Target, mevalonate kinase from Lachnospiraceae: MAHMERIWGARSGHSREIVENVVQYLKEYPANYQGQVDTLLELLYQAFTEYNSDETPEFRKQVDPLDETLRSLVETDEEADEYMNIVFGLCTTYERQGYIEGIKVGARLMMELMEE

Starting design, a 93-residue minibinder: DDDDDELDEEIEELIQELIKVLIKFLAKKILRENGLDDDEDNYREARKEARRKNFRPIFREMLNLRYQARNSDKKELIEELRRKIERIEEKIN

Folding the sequences together gives this model.
């Protein structure tokens, strides 16, 4: 127990906060689960985005130069904005996929490590 | 069905317009909150910031609207989207 707490504590402090926020979201918005999403994992992603909306520095370093490049390639700021909305839609689509698959892989890995 | 395809296309166009209007509204809010003039350079940077900080909840709303499109009356959803866009545009002006 103490060894596992050291390992989990050092690497999972943020993860524990995220789980606690998701549990709080589910308590506050049970109707959203029943009428707005197809699966529990989709609901977990929605809760994640509600409480963890900050951009990362790595994301900004990629997005800002892309925005400038796209803006230089098109005739108007409005056209560039439309393309950037598409880019962000693709980013969030892939983030959602990664979030959900990551949970599935993590859960399977944990089950296999705890067998025996 | 040709009619369903046209309704689906219109819904998707309205969802994209809603995203555009929401980002515009949020950008104008950023300018007001920071006491910035609404000139072209400031507005462009505010739109960039609004997109970066808010696209996840906007994307979540988009998914919910697409769920409604599959599960409810498409003509009613179109009218609801038009009213929602109009209300946001009124808040911008």
């Amino acid at each position: 127990m103490a060894h596992m707490e050291r390992i989990w504590g050092a690497r999972s402090g943020h993860s524990r906060e995220i789980v606690e926020n998701v549990v709080q979201y589910l308590k506050e918005y049970p109707a959203n689960y029943q009428g707005q999403v197809d699966t529990l994992l989709e609901l977990l992603y929605q809760a994640f985005t509600e409480y963890n909306s900050d951009e990362t520095p790595e994301f900004r370093k990629q997005v800002d130069p892309l925005d400038e490049t796209l803006r230089s390639l098109v005739e108007t700021d409005e056209e560039a904005d439309e393309y950037m909305n598409i880019v962000f839609g693709l980013c969030t689509t892939y983030e959602r996929q990664g979030y959900i698959e990551g949970i599935k892989v993590g859960a399977r890995l944990m089950m296999e490590l705890m067998e025996e | 069905d040709d009619d369903d395809d046209e309704l689906d296309e219109e819904i998707e166009e309205l969802i994209q317009e809603l995203i555009k209007v929401l980002i515009k509204f949020l950008a104008k809010k950023i300018l007001r909150e920071n006491g910035l003039d609404d000139d072209e350079d400031n507005y462009r940077e505010a739109r960039k910031e609004a997109r970066r900080k808010n696209f996840r909840p906007i994307f979540r709303e988009m998914l919910n609207l697409r769920y409604q499109a599959r599960n409810s009356d498409k003509k009613e959803l179109i009218e609801e989207l038009r009213r929602k866009i109009e209300r946001i545009e009124e808040k911008i002006n």

The site is mostly helical and rich in acids, including target Glu50, Glu55, Asp64, Asp81 and Glu95, with a less polar patch at Met84, Phe88, Gly89 and Thr92. The binder meets it chiefly through its second helix, where all swaps lie unless noted. Nothing is measured in a lab: structures and outcomes alike are computed predictions.

## Mutant 1

As a result of K48Y/R52K/K53Q, predicted affinity decreases. Binder Tyr48 trades a salt bridge to target Glu68 for hydrogen bonds to Asp64 and wider packing. Binder Lys52 keeps both of arginine's salt bridges but leaves target Arg60, while position 53 loses only a glancing contact. The pose also shifts, which obscures the cause.

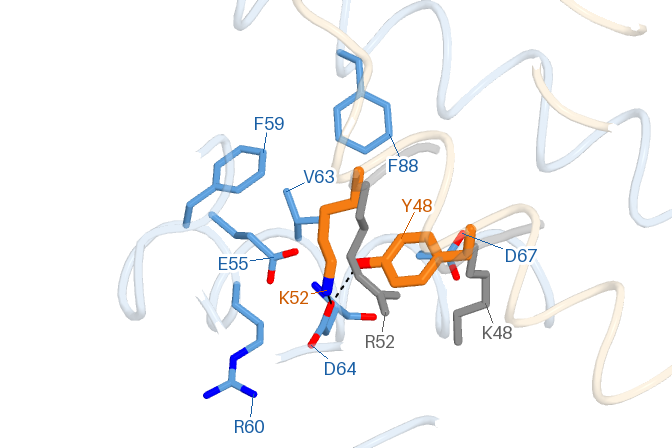
R52K and K48Y, with old side chains gray and new ones orange, beside target Glu55, Arg60, Asp64 and Asp67 in blue. Here and below, any dashes link polar atoms that lie close in one sampled model; a bond that most other predictions lack is treated as absent in the text.

## Mutant 2

The predicted binding verdict on I19V/K48M/Y67A is that it worsens. Binder Met48 still rests against target Asp67 but has no charge to pair with Glu68, and the small binder Ala67 loses target Gly35. Position 19, in the binder's first helix, only grazes target Asn85 either way.

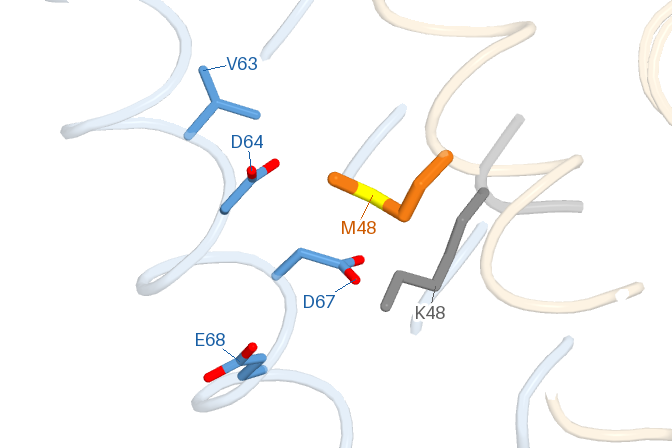
K48M beside target Asp64, Asp67 and Glu68.

## Mutant 3

Under R47A/F59Y/R60K, the interface is expected to become much weaker. Beforehand, binder Arg47 and Arg60 pair with target Asp81 and Glu50 respectively, and binder Phe59 lies against target Thr92. The mutant cannot be placed reliably, so which contacts fail is unknown.

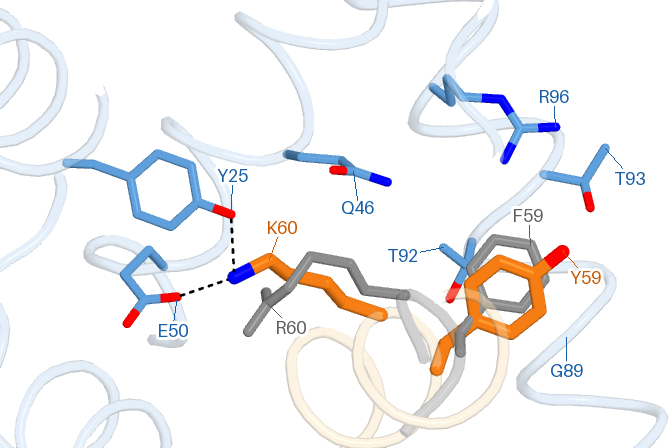
R60K and F59Y near target Gln46, Glu50 and Thr92.

## Mutant 4

Modelling suggests that R44Q/R51I greatly hinders recognition of the target. No dependable pose emerges. Binder Arg44 originally lies against target Arg71, while binder Arg51 forms a salt bridge with target Asp81, hydrogen-bonds to Asn85 and touches Met84 and Phe88. Isoleucine can make neither polar link, a plausible cost.

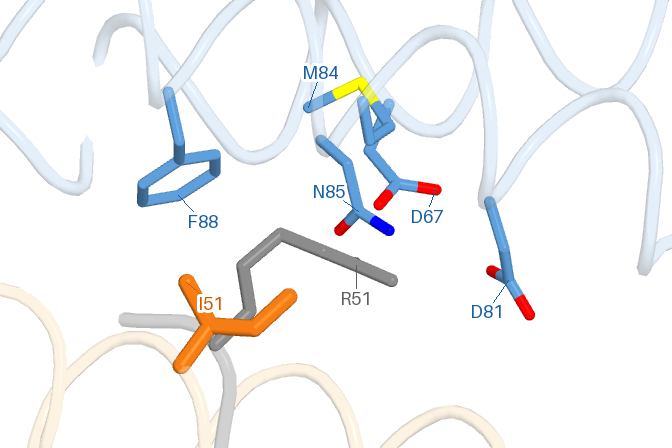
R51I, laid onto the earlier design's pose, near target Asp81, Asn85 and Phe88.

## Mutant 5

If R51K/F55K is applied, predicted binding goes down sharply, and the binder's placement becomes uncertain. Lysine keeps the charge of binder Arg51 but lacks its broad hydrogen-bonding head. Replacing binder Phe55 puts a charge where a ring covered target Asn85, Phe88 and Gly89. Either could hurt.

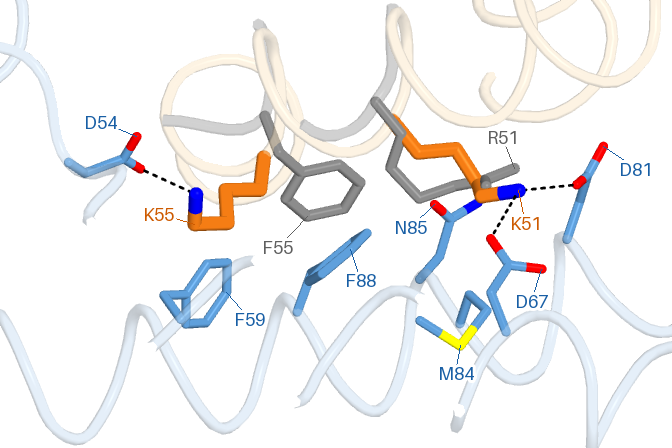
R51K and F55K near target Asp81, Asn85 and Phe88.

## Mutant 6

Where K48E/F59Q/R60H is made, computed affinity falls steeply. There is no trustworthy structure to inspect. Chemically, the swaps reverse the charge facing target Glu68, remove the ring on Thr92 and put a mostly neutral histidine opposite Glu50.

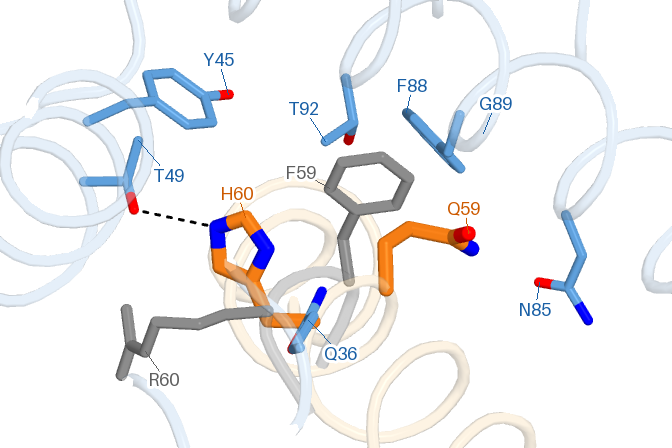
R60H and F59Q near target Thr49, Phe88 and Thr92.

## Mutant 7

As a result of K48Y/R51L, modelled affinity decreases. Binder Tyr48 again hydrogen-bonds to target Asp64 and gives up the Glu68 salt bridge. Binder Leu51 retains only target Phe88, losing Asp81, Met84 and Asn85. The new side chains apparently fail to compensate for the lost charge pairs.

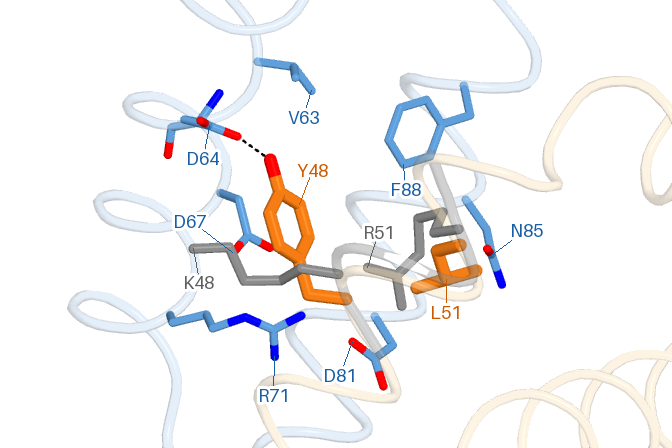
R51L and K48Y near target Asp64, Asp81 and Phe88.

## Mutant 8

For R51E/R52Y, the computed verdict is worse binding. Binder Glu51 keeps target Phe88 but cannot pair with Asp81. Binder Tyr52 hydrogen-bonds to target Asp64 in place of salt bridges to Glu55 and Asp64. Neighbouring binder residues find new salt bridges, seemingly too little to offset these losses.

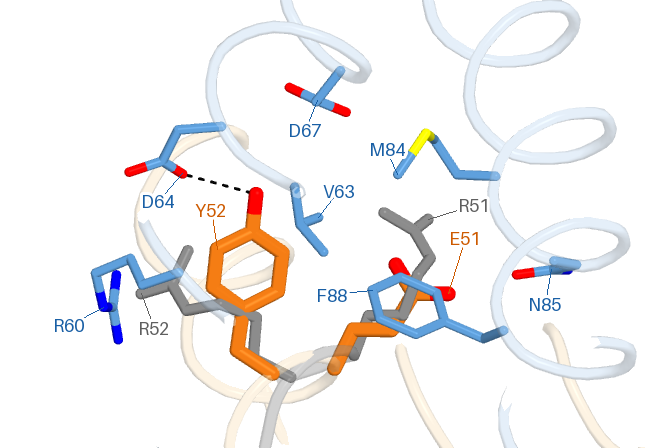
R52Y and R51E near target Arg60, Asp64 and Phe88.

## Mutant 9

Under K53Q/F59L/Y67H, the predicted interface becomes far weaker. Binder Lys53 only brushes target Ser53 to begin with, so the packing of binder Phe59 on target Thr92 and of binder Tyr67 on target Gly35 and Gln36 seems likelier to matter. Without a reliable pose, that remains a guess.

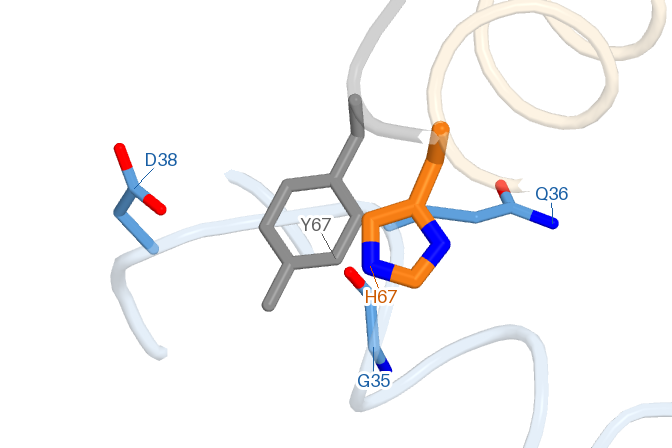
Y67H beside target Gly35, Gln36 and Asp38.

## Mutant 10

The prediction suggests that R51I/R70H hinders recognition of the target. The docked arrangement is uncertain, but binder Arg70 has no lasting target contact to lose. Suspicion therefore falls on removing binder Arg51 from target Asp81 and Asn85.

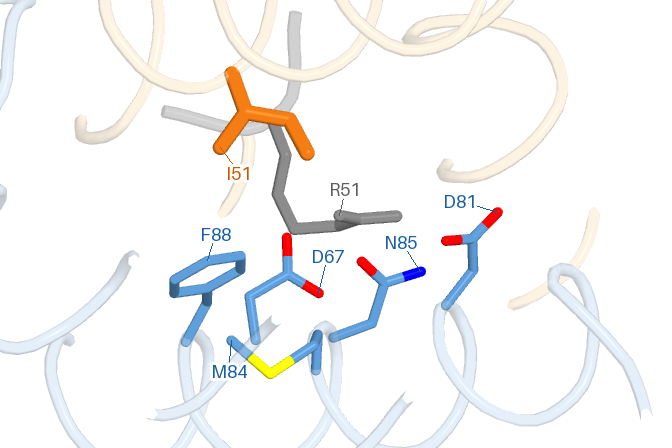
R51I near target Asp81, Met84 and Asn85.

## Mutant 11

If R51K/F59M is applied, binding is expected to go down a long way. Both swaps look mild, preserving a positive charge for target Asp81 and a nonpolar partner for Thr92, yet no convincing complex results. Side-chain shape may matter at one or both positions.

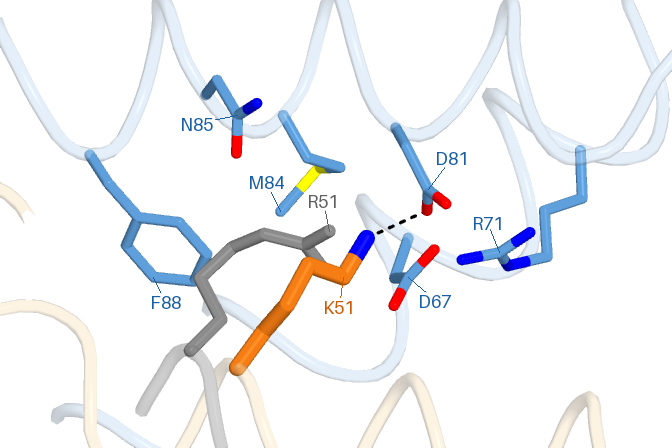
R51K near target Asp67, Arg71 and Asp81.

## Mutant 12

Where L26Y/Y43K/Y67K is made, predicted affinity climbs above that of the starting design. Binder Lys67 keeps contact with target Gln36 and adds salt bridges to Asp38 and Glu42, which tyrosine cannot form. Binder positions 26, in the first helix, and 43 have no stable target contact, while binder Arg60 gains a hydrogen bond to target Gln46. The new charge pairs may help, though no swap is isolated. All three carry forward into the best design so far.

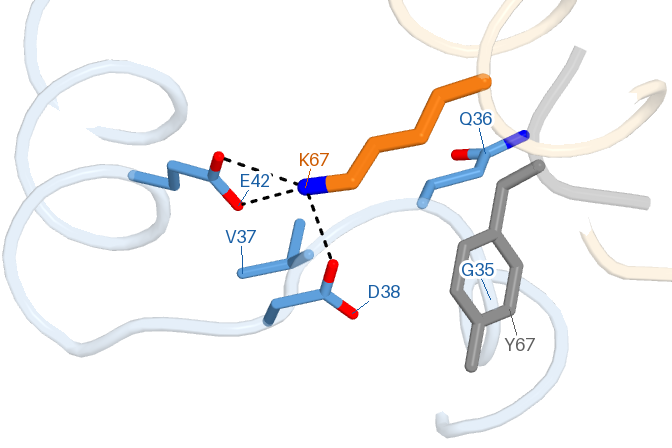
Y67K beside target Gln36, Asp38 and Glu42.

## Mutant 13

As a result of R56S/Q68S, computed affinity decreases from the best design so far. Binder Ser56 keeps target Thr49 but loses Phe48, the Asn52 backbone and the Glu95 salt bridge. Binder Ser68 loses glutamine's hydrogen bond to target Gln36. Serine appears too short for these partners.

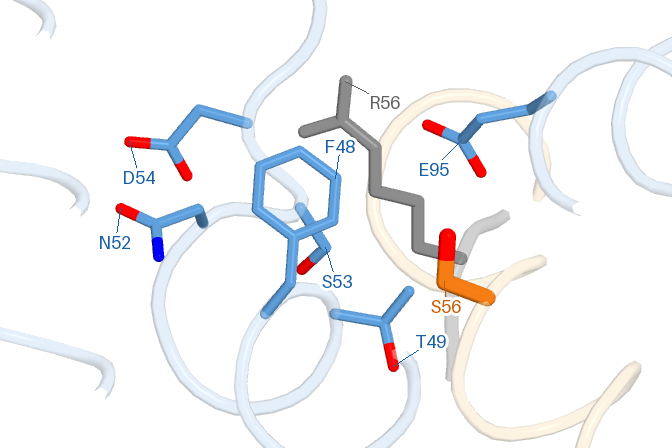
R56S near target Thr49, Asn52 and Glu95.

## Mutant 14

The predicted binding verdict on P57R/L63D is that it improves. Binder Arg57 forms a salt bridge with target Glu50, which proline scarcely reaches, and removing proline may also steady the helix. Binder Asp63 gives up leucine's packing against target Thr92 and Arg96, while binder Phe55 gains target Thr92 and binder Arg60 gains target Tyr25. The two effects cannot be separated, and both swaps join the best design so far.

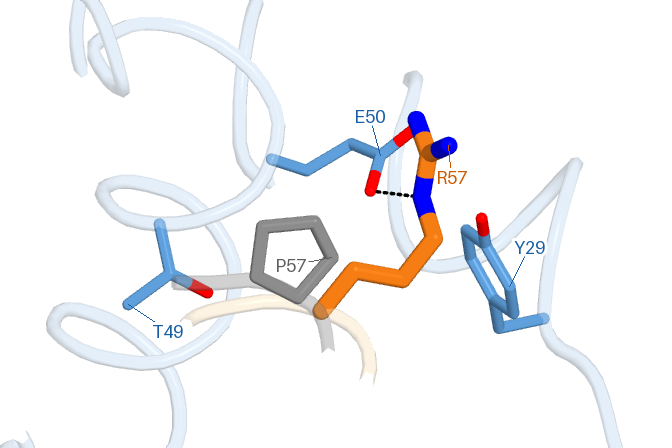
P57R beside target Tyr29, Thr49 and Glu50.

## Mutant 15

Under R44Q/R51E/N64Q, the modelled interface becomes much weaker. Binder Glu51 sets a negative charge beside target Asp81, where arginine paired with both Asp67 and Asp81, so repulsion probably compounds the loss. Binder Gln44 also forfeits a salt bridge to target Asp77, and binder Gln64 a hydrogen bond to target Gln46.

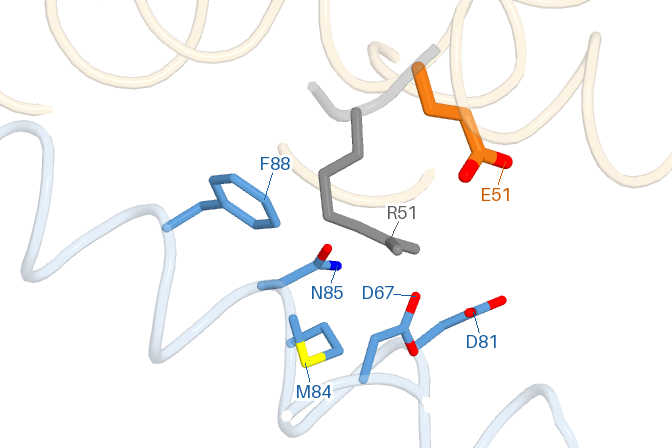
R51E near target Asp67, Asp81 and Asn85.

## Mutant 16

Modelling suggests that R57K/Q68I leaves recognition of the target about the same. Binder Lys57 loses the salt bridge to target Glu50, but binder Ile68 settles against target Gln36 and binder Asp63 pairs with target Arg96. These changes may cancel, and neither swap is kept.

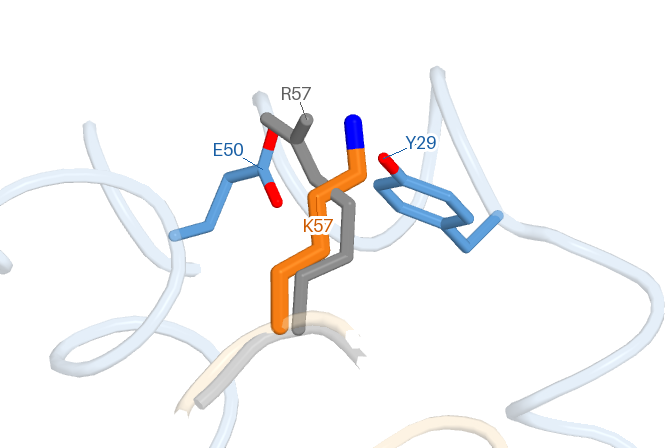
R57K beside target Tyr29 and Glu50.

## Mutant 17

If I23M/F59H/E61F is applied, predicted binding goes down. Binder His59 holds target Gly89 and Thr92 but loses Asn85 and Phe88, suggesting that a smaller, more polar ring covers this patch less well. Binder Met23, in the first helix, only skims target Asn85, and binder Phe61 finds no steady partner.

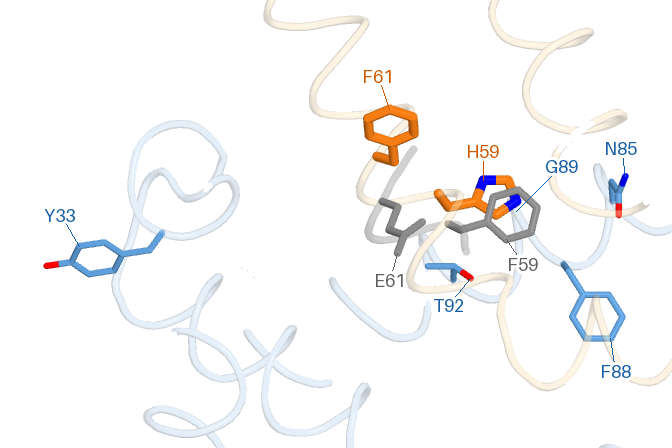
F59H and E61F with target Asn85, Phe88, Gly89 and Thr92.

## Mutant 18

Where R52D/R56Y is made, expected affinity drops heavily. Binder Asp52 gains a salt bridge to target Arg60 but loses those to Glu55 and Asp64, and the latter now presents a like charge. Binder Tyr56 offers target Glu95 a hydrogen bond instead of a salt bridge, and binder Arg57 loses its pairing with target Glu50. Poorer charge matching is the likely reason.

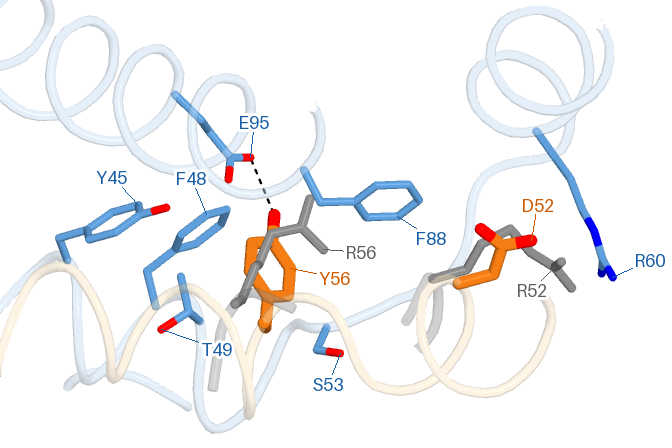
R56Y and R52D near target Thr49, Arg60 and Glu95.

## What the target wants

The best design overall is mutant 14, which carries L26Y/Y43K/P57R/L63D/Y67K. It is predicted to bind far better than the start, with a confidently modelled interface.

Final design: DDDDDELDEEIEELIQELIKVLIKFYAKKILRENGLDDDEDNKREARKEARRKNFRRIFREMDNLRKQARNSDKKELIEELRRKIERIEEKIN

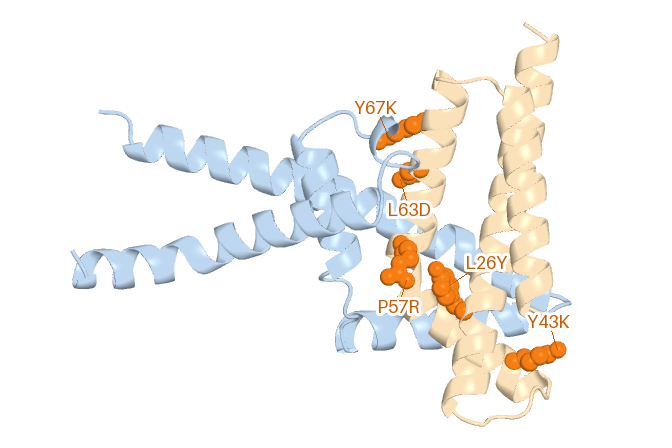
The final complex, with the target pale blue, the binder pale orange and side chains that differ from the start as orange spheres.

The predictions favor a helix that offers long, positive side chains to the target's acids. In the final design, binder Arg51 pairs with target Asp67 and Asp81, binder Arg52 with target Glu55 and Asp64, binder Arg56 with target Glu95, and binder Arg57 and Arg60 with target Glu50. Among these, phenylalanines at binder positions 55 and 59 cover the patch around target Phe88 and Thr92.

Position 57 seems to tolerate lysine, at least alongside Q68I. Binder Lys67 belongs to a favored set of swaps, but its salt bridges are absent from the final model, where it hydrogen-bonds to the backbone of target Gln36 and sits near the like charge of Arg96.

The predictions disfavor acids at binder positions 51 and 52, and the loss of positive charge at 48 or 56. Every mutant replacing binder Arg51 or Phe59 fares worse, even with close substitutes such as lysine and tyrosine respectively. Because swaps always come in groups, these preferences are inferred from recurring patterns.